Mutations in a nanobody against a dienelactone hydrolase domain-containing protein

The target is a dienelactone hydrolase domain-containing protein from Bacillales.

Target sequence: MKHFFHKSTDHPHTFVLLHGSGGRESDLLSVVGEIDVRQSVLGIRGSVRDHGGFRHFERQTDGKFDREEINQRTEEVLHVIEDYVQHNQVNRKHIHLLGYSNGANLAVNMILQQPELFSSALLFHPSHLYPEAERSDLSGMPIFMTSGSRDAITPPGEAYALRQQLETFGADVTVELTDHGHELTNKEVDIAASWWNKGLASH

Starting nanobody, numbered sequentially along the chain: QLQLVESGGGLVQAGGSMRLSCAASGSISQARLGWHRQAPGKQRELVAAIYEEFEYYDDSVKGRFTISRDNTKNTVYLQMNSLKVEDTAVYYCARSNGFRPGGAGYWGQGTQVTVSS

In silico complex, binder last:
């Protein structure tokens, strides 16, 4: 699985970057840079080609996602993260997910499968893809989530349904609604940065 | 209207080195800047990118190319070492426009790099 890694010299946290459809492993560098440029970054390239770029799992076929394929892609990324943690002697509790759209949806499955591996997550414009998920213990995991009020691809009802599910599993979810569509805005990234920095100060 | 102007391209022997420069007409602080290349008959591909302290390199150039920036000169650089014939391409400087997925918003005119065997 293609990835890149940037190691911080002085700071302990790592952001795992999961780009949106048509993107690649470097797409979210400016987003994470506005949030906290001091930390380490592990950028993941989705394994599925998607017109000029990549995605993390296949598009719907006949209105349905292939959950076995999504689980396989999740396991592949989890193995890359475990190898990274072992080879770089990273504190296992200092891994944070940062995902956009398709990448945010993969991040949710990663959290549901291995909640103990991640300390927090930032989910930009996710969908509610796993309504049948069995109970997971998220133990107060801080999760920041955004949605666009005019987003026709991932409508805000999806984000609120996902919030309800994750809160039922014990997560501490913050949802920020933008006055825009599916695109990432400067304002939501600034609010994500504030959320992240407040989280650092309260530890 | 941000302008990006590349310089430093030319002819070099395989194994040689070359430094590309990209002068921006405005501030490059807090912007993602990158170098892309387009070889004959191929699509333009991202080679390297920089956002403040974050550096990204495509696997084909990792360990040989170094991206850097000088905010006081509004200039981005690509140091290319151990050049291979496969590095022959037009090299473009690019700057992001917001957080749009998959794309730079502003492009330079390009500079030709030719690596001879």
């Amino acid at each position: 699985m293609k990835h890149f890694f940037h190691k911080s010299t002085d700071h302990p946290h790592t952001f795992v970057l999961l780009h949106g459809s048509g993107g690649r492993e470097s797409d979210l560098l400016s987003v994470v840079g506005e949030i906290d440029v001091r930390q380490s970054v592990l950028g993941i390239r989705g394994s599925v080609r998607d017109h000029g770029g990549f995605r993390h799992f296949e598009r719907q076929t006949d209105g349905k996602f292939d959950r076995e394929e999504i689980n396989q892609r999740t396991e592949e990324v989890l193995h890359v993260i475990e190898d990274y943690v072992q080879h770089n002697q990273v504190n296992r509790k200092h891994i944070h997910l940062l995902g956009y759209s398709n990448g945010a949806n993969l991040a949710v499955n990663m959290i549901l499968q291995q909640p103990e591996l991640f300390s927090s997550a930032l989910l930009f414009h996710p969908s509610h893809l796993y309504p049948e998920a069995e109970r997971s213990d998220l133990s107060g995991m801080p999760i920041f989530m955004t949605s666009g009020s005019r987003d026709a691809i991932t409508p805000p009802g999806e984000a609120y349904a996902l919030r309800q599910q994750l809160e039922t599993f014990g997560a501490d979810v913050t949802v920020e609604l933008t006055d825009h569509g599916h695109e990432l805005t400067n304002k939501e990234v600034d609010i994500a940065a504030s959320w992240w920095n407040k989280g650092l100060a309260s530890h | 209207q941000l302008q990006l102007v590349e310089s430093g391209g030319g002819l070099v022997q395989a194994g040689g080195s070359m430094r590309l420069s990209c002068a921006a007409s405005g501030s490059i602080s807090q912007a993602r800047l990158g170098w892309h290349r387009q070889a004959p008959g191929k699509q333009r591909e991202l080679v390297a990118a920089i956002y403040e302290e974050f550096e990204y390199y495509d696997d084909s150039v990792k360990g040989r190319f170094t991206i850097s920036r000088d905010n006081t000169k509004n200039t981005v650089y690509l140091q290319m070492n151990s050049l291979k014939v496969e590095d022959t391409a037009v090299y473009y400087c690019a700057r992001s426009n917001g957080f749009r997925p998959g794309g730079a918003g502003y492009w330079g005119q390009g500079t030709q790099v030719t690596v001879s065997s």

All structures and binding effects are computed predictions, and experiments could show otherwise.

If Y56F+D58L is tested, it should come out far behind its parent, the starting design. In the parent's CDR2, Y56 lies against target F4, E25 and S26 and hydrogen-bonds to R24 and E25, while binder D58 forms a salt bridge with target R24. The variant has no reliable bound structure, but removing both the hydroxyl and the charge probably leaves this polar patch without partners.

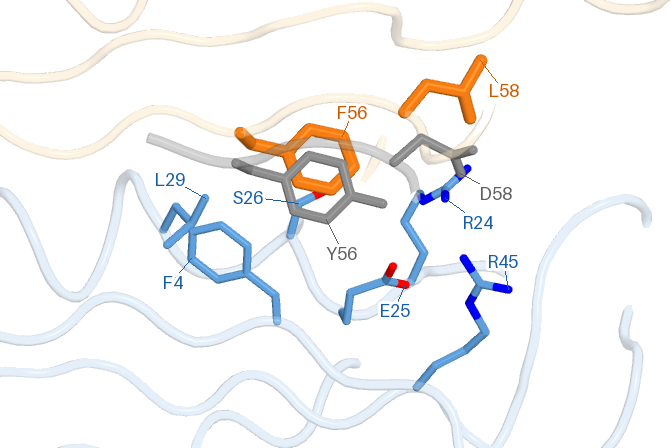
Y56F+D58L near target F4, R24, E25 and S26, with old side chains in gray, new ones in orange and target residues in blue. Each close-up shows one of several predicted models, with close polar atoms joined by dashes; the description keeps to bonds found in a majority of the models.

When introduced into this binder, Y51T+Y56S is predicted to impair binding severely. Y51, also in CDR2, rests on target helix residues S30, G33 and E34 and hydrogen-bonds to E34. The variant cannot be placed with confidence. Both replacements keep a hydroxyl, which suggests that the reach and surface of one or both rings matter.

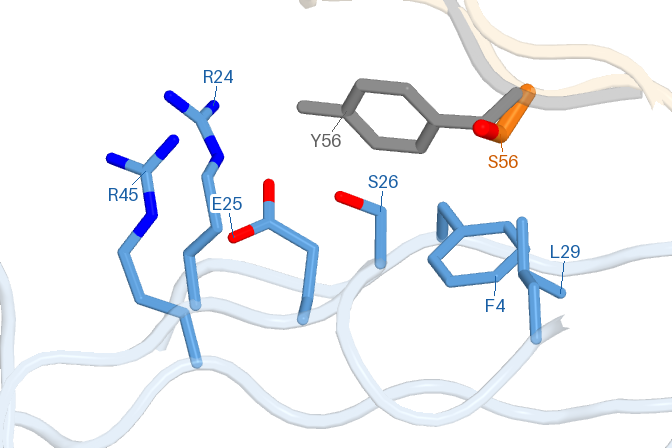
Y56S, overlaid on the parent's pose, near target F4, R24, E25 and S26.

The predicted effect of R32K+Y51W+E53I+D58E on affinity is detrimental. In the parent, R32 of CDR1 hydrogen-bonds to the backbone of target S26 and D27, and E53 of CDR2 only grazes target H6 and V37. The mutations at 32, 51 and 58 preserve charge or aromaticity but alter shape. Without a dependable pose, the cause remains open.

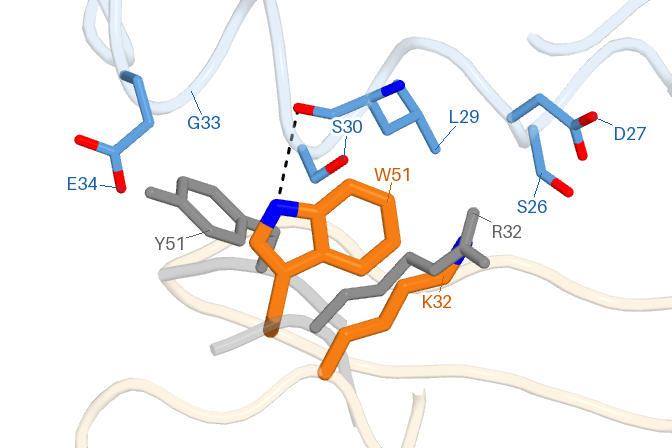
Y51W and R32K near target S26, D27, S30 and E34.

If tested, Y51L+E53H should fall well behind the parent. No convincing complex emerges. Since binder E53 is peripheral, the likelier cause is Y51L, which stays hydrophobic but cannot hydrogen-bond to target E34.

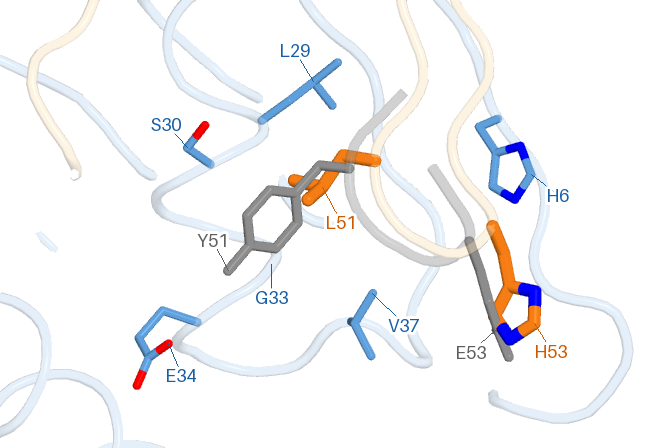
Y51L+E53H near target H6, S30, E34 and V37.

Introducing R32G+E52I+D58L+G102D is expected to weaken binding greatly. The mutations remove the side chains that bond to target S26, D27 and R24, and replace CDR2's E52, which skims target V37. In CDR3, the G102 backbone hydrogen-bonds to target D27, so an aspartate here could crowd and repel that residue. The binding mode is uncertain, and these effects cannot be separated.

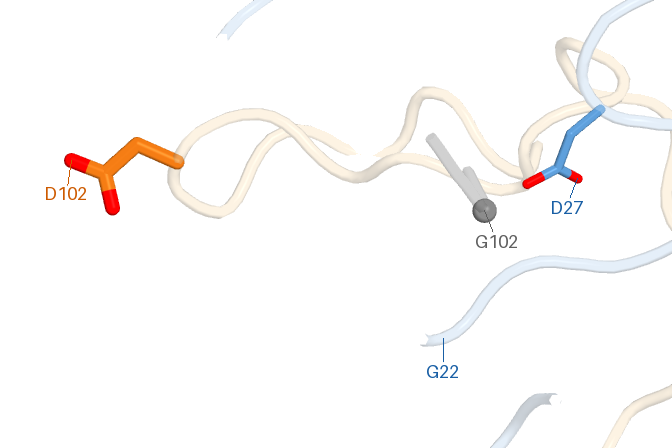
G102D, overlaid on the parent's pose, near target G22 and D27.

For Q30I+G102R, the modelled effect on affinity is strongly detrimental. Q30 in CDR1 has only marginal contact with target E34, which points to G102R. No pose is trustworthy, but since variants with either charge at binder position 102 fare badly, the constraint may be space or backbone flexibility.

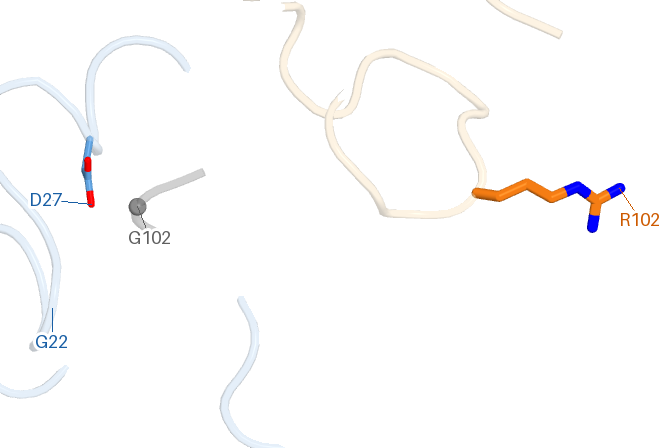
G102R, overlaid on the parent's pose, near target G22 and D27.

If F54I+E55T is tested, it should come out far ahead of the parent. In CDR2, F54 occupies a largely hydrophobic patch formed by target H6, L29, V32, G33, V37 and V41. Isoleucine retains H6, L29, V37 and V41, while binder position 55 brushes target F4 and H6 both before and after. The branched side chain may fit more easily, or shedding a charge may help, but the contacts alone do not explain the gain. This variant becomes the parent.

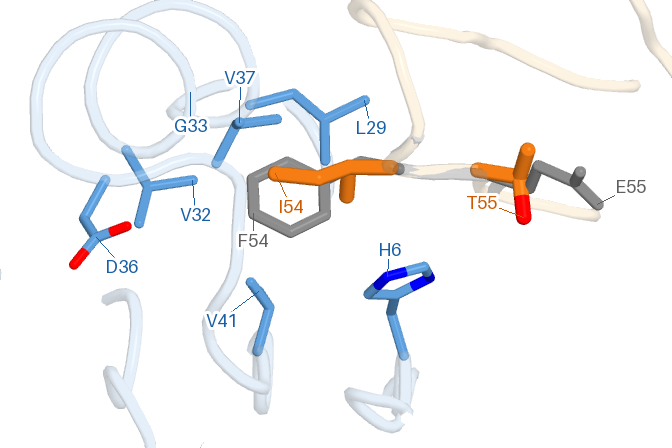
F54I+E55T near target H6, L29, V37 and V41.

In the new parent, Y51R+Y56R is predicted to impair binding severely. Binder Y51 now also contacts target L29, and binder Y56 keeps its bonds to target R24 and E25. The variant finds no reliable pose. Flexible arginines are probably poor substitutes for the rings, and one would bring positive charge close to target R24.

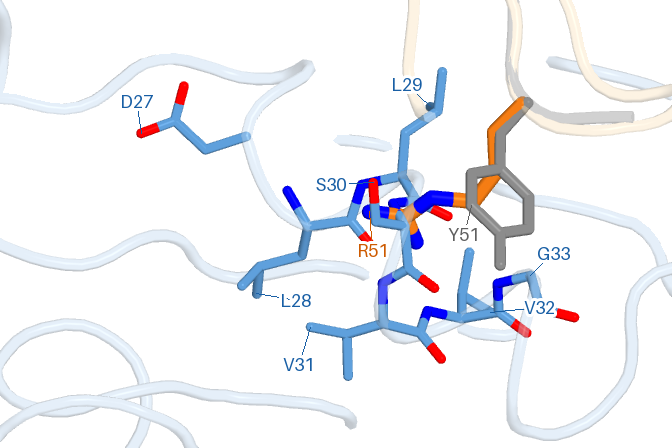
Y51R, overlaid on the parent's pose, near target L29, S30 and G33.

The expected effect of Y51K+G102H on affinity is strongly detrimental. Lysine could in principle pair with target E34, but it lacks a ring to cover the helix, and histidine adds bulk beside target D27. Either could be responsible, as the bound structure is unresolved.

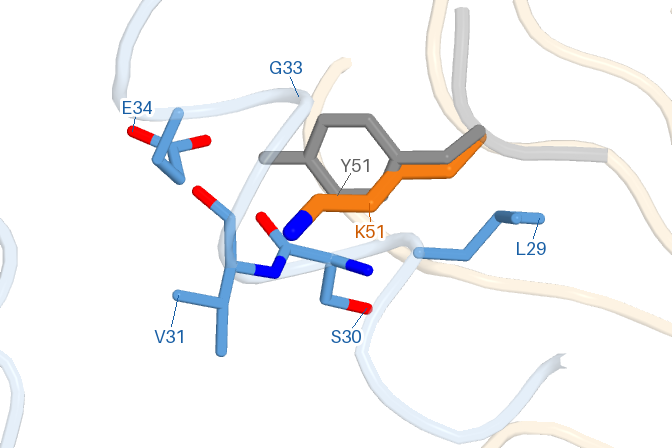
Y51K, overlaid on the parent's pose, near target L29, S30, G33 and E34.

If tested, R32N+A49M+E52I+F99M should trail the parent by a wide margin. In CDR2, M49 and I52 pack against target L29 and V37 respectively, but the binder shifts and position 32 loses its hydrogen bond to target S26. In CDR3, F99 spans target S30, V31, E34, L184, T185, N186 and V189, whereas M99 holds no stable contact. Binder Y51 also leaves target L29 and S30, possibly displaced by the added bulk at 49.

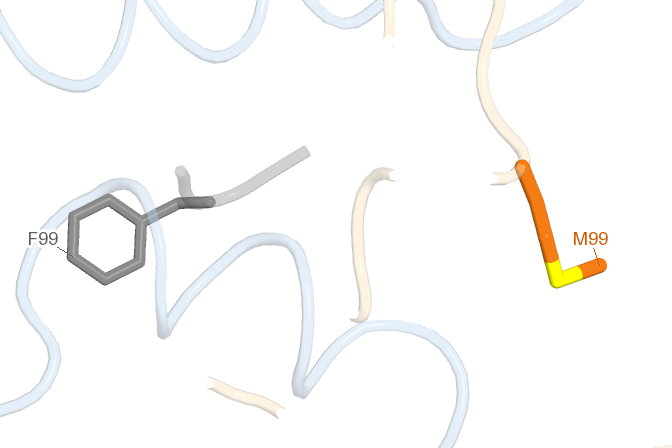
F99M, with the parent overlaid on the variant's pose and no target residue near enough to draw.

When introduced, Y51N+Y56R is predicted to reduce binding sharply. No confident placement results. Both new residues can form hydrogen bonds, again suggesting that polar groups alone cannot replace the tyrosines' packing.

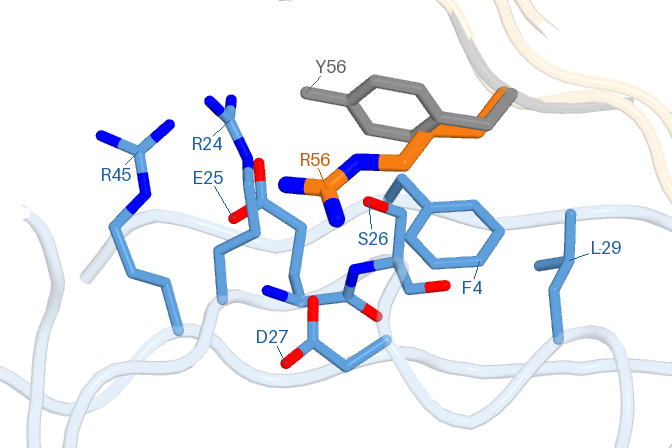
Y56R, overlaid on the parent's pose, near target F4, R24, E25 and S26.

For I50V+I54L+Y56W+F99M, essentially no effect on affinity is expected. In CDR2, position 50 still only grazes target L29, and L54 keeps the contacts of I54. Binder W56 covers the same patch as tyrosine and still bonds to target E25, exchanging the R24 hydrogen bond for packing. Binder M99 retains most of the phenylalanine's contacts and adds a backbone hydrogen bond to target N186, so its earlier detachment probably reflects the accompanying mutations. The parent is retained.

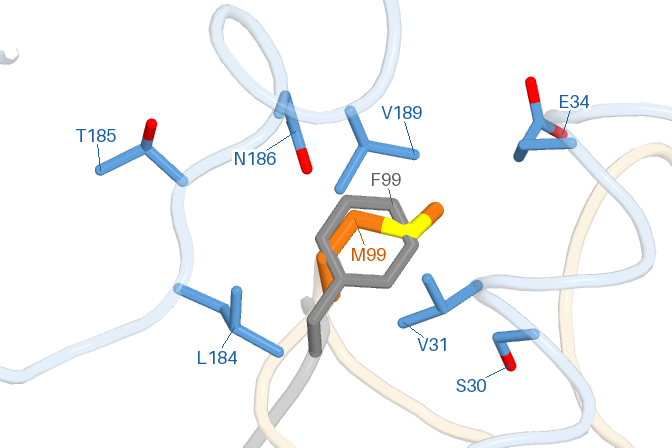
F99M near target S30, V31, E34, T185, N186 and V189.

If E53V+R100P is tested, it should come out ahead of the parent. R100 in CDR3 has no persistent target contact, whereas proline packs against target D27 and may also stiffen the loop. Binder V53, like the glutamate, hardly reaches target H6 and V37. The contacts point to proline, although neither mutation is tested alone. Both are carried forward.

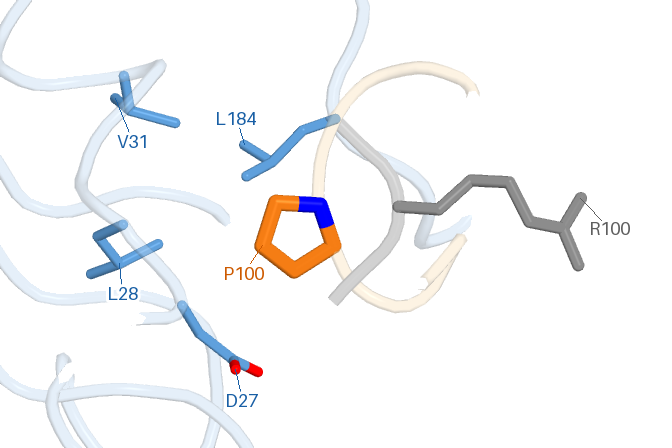
R100P near target D27, L28, V31 and L184.

Adding R32S+A49Y+V53Y+I54Y is predicted to impair binding severely. All the new tyrosines engage the target: Y49 meets L29, Y53 hydrogen-bonds to R38, and Y54 covers the hydrophobic patch and bonds to the Q39 backbone. Binder D58 also regains a salt bridge to target R24 that the parent lacks. However, binder positions 32 and 55 lose hydrogen bonds to target S26 and H6 respectively, and binder Y51 leaves target L29. The large rings may gain their contacts at the expense of the surrounding fit.

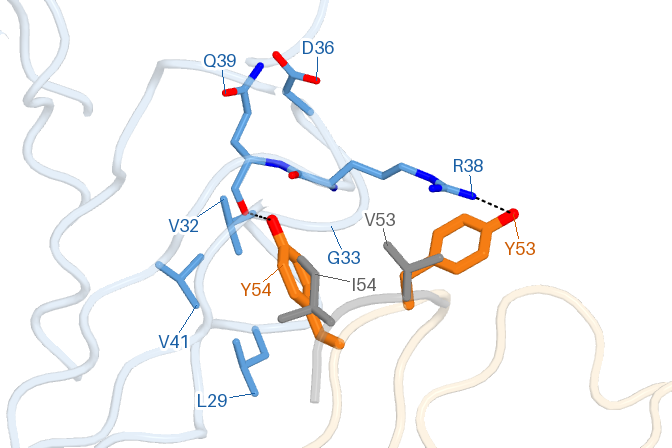
I54Y and V53Y near target L29, V32, R38, Q39 and V41.

The computed effect of Y51T+I54L on affinity is strongly detrimental. There is no reliable pose to inspect. Because I54L is tolerated in an earlier variant, the probable cause is loss of the binder's Y51 ring and its bond to target E34.

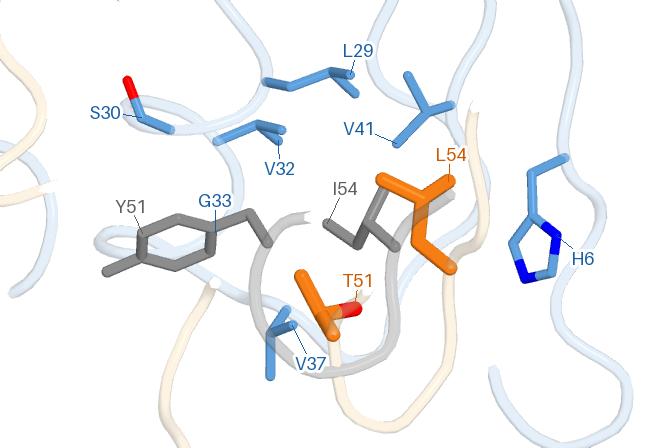
Y51T+I54L near target H6, L29, S30, G33 and V37.

If tested, R32T+E52K+S96E+F99L should outperform the parent. Binder K52 keeps the packing against target V37 and forms a salt bridge with E34, so the charge reversal plausibly suits this acidic site. Binder T32 gives up the hydrogen bond to target S26, and L99 contacts only target L184, T185 and N186, while CDR3 position 96 still has no steady partner. Elsewhere, binder I54 gains packing with target V32, T55 a hydrogen bond to target H6, and P100 packing with target L184. No single mutation can be credited, and all four pass into the parent.

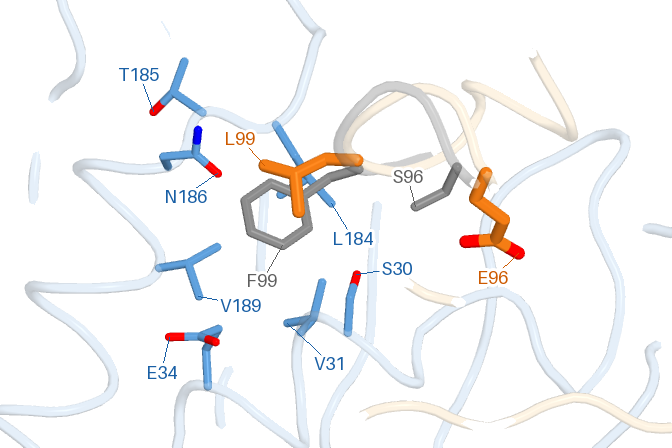
F99L and S96E, with target S30, V31, E34, L184, T185 and N186.

When introduced into this parent, Y51T+K52F is expected to weaken binding greatly. The hydrogen bond and salt bridge to target E34 both disappear. Binder T51 retains only target L29, and F52 scarcely meets target V37. The binder shifts, drawing I54 away from target V32 and V37 toward F4, which suggests that Y51 and K52 help hold CDR2 in register. Neither mutation is kept.

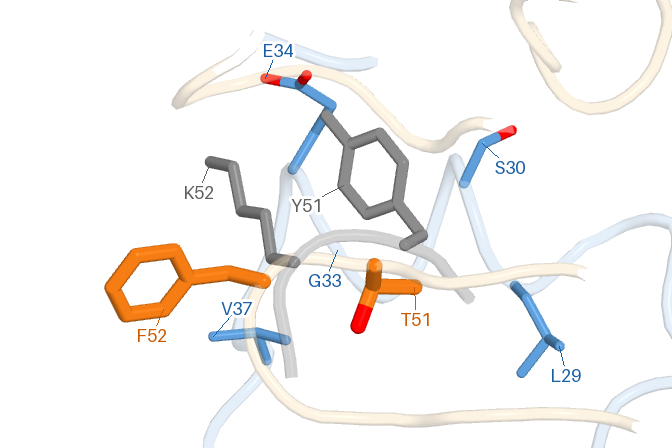
Y51T+K52F near target L29, S30, G33, E34 and V37.

The best design carries R32T+E52K+E53V+F54I+E55T+S96E+F99L+R100P. Its interface is modelled with confidence, and it is predicted to bind far better than the starting nanobody.

Final sequence: QLQLVESGGGLVQAGGSMRLSCAASGSISQATLGWHRQAPGKQRELVAAIYKVITYYDDSVKGRFTISRDNTKNTVYLQMNSLKVEDTAVYYCARENGLPPGGAGYWGQGTQVTVSS

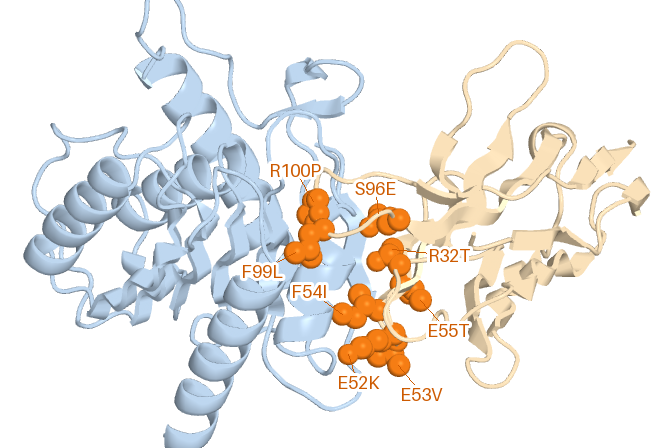
The final complex, with the target in pale blue, the binder in pale orange and side chains that differ from the start as orange spheres.

The predictions favor an interface led by CDR2, although every preference is inferred from combined mutations. Binder position 51 calls for tyrosine, lying along the target helix and bonding to E34, with lysine at 52 pairing with the same glutamate. Position 54 suits a medium aliphatic side chain against target L29, V37 and V41, and threonine at 55 can bond to target H6. Position 56 favors an aromatic hydrogen-bond donor facing target F4 and E25. In CDR3, a hydrophobic residue at 99 and proline at 100 cover the area around target L184 and D27, while framework L46 and D59 meet target R24 and K2. The predictions argue against replacing binder Y51 or G102, placing small or cationic residues at 56, or adding bulk at 49.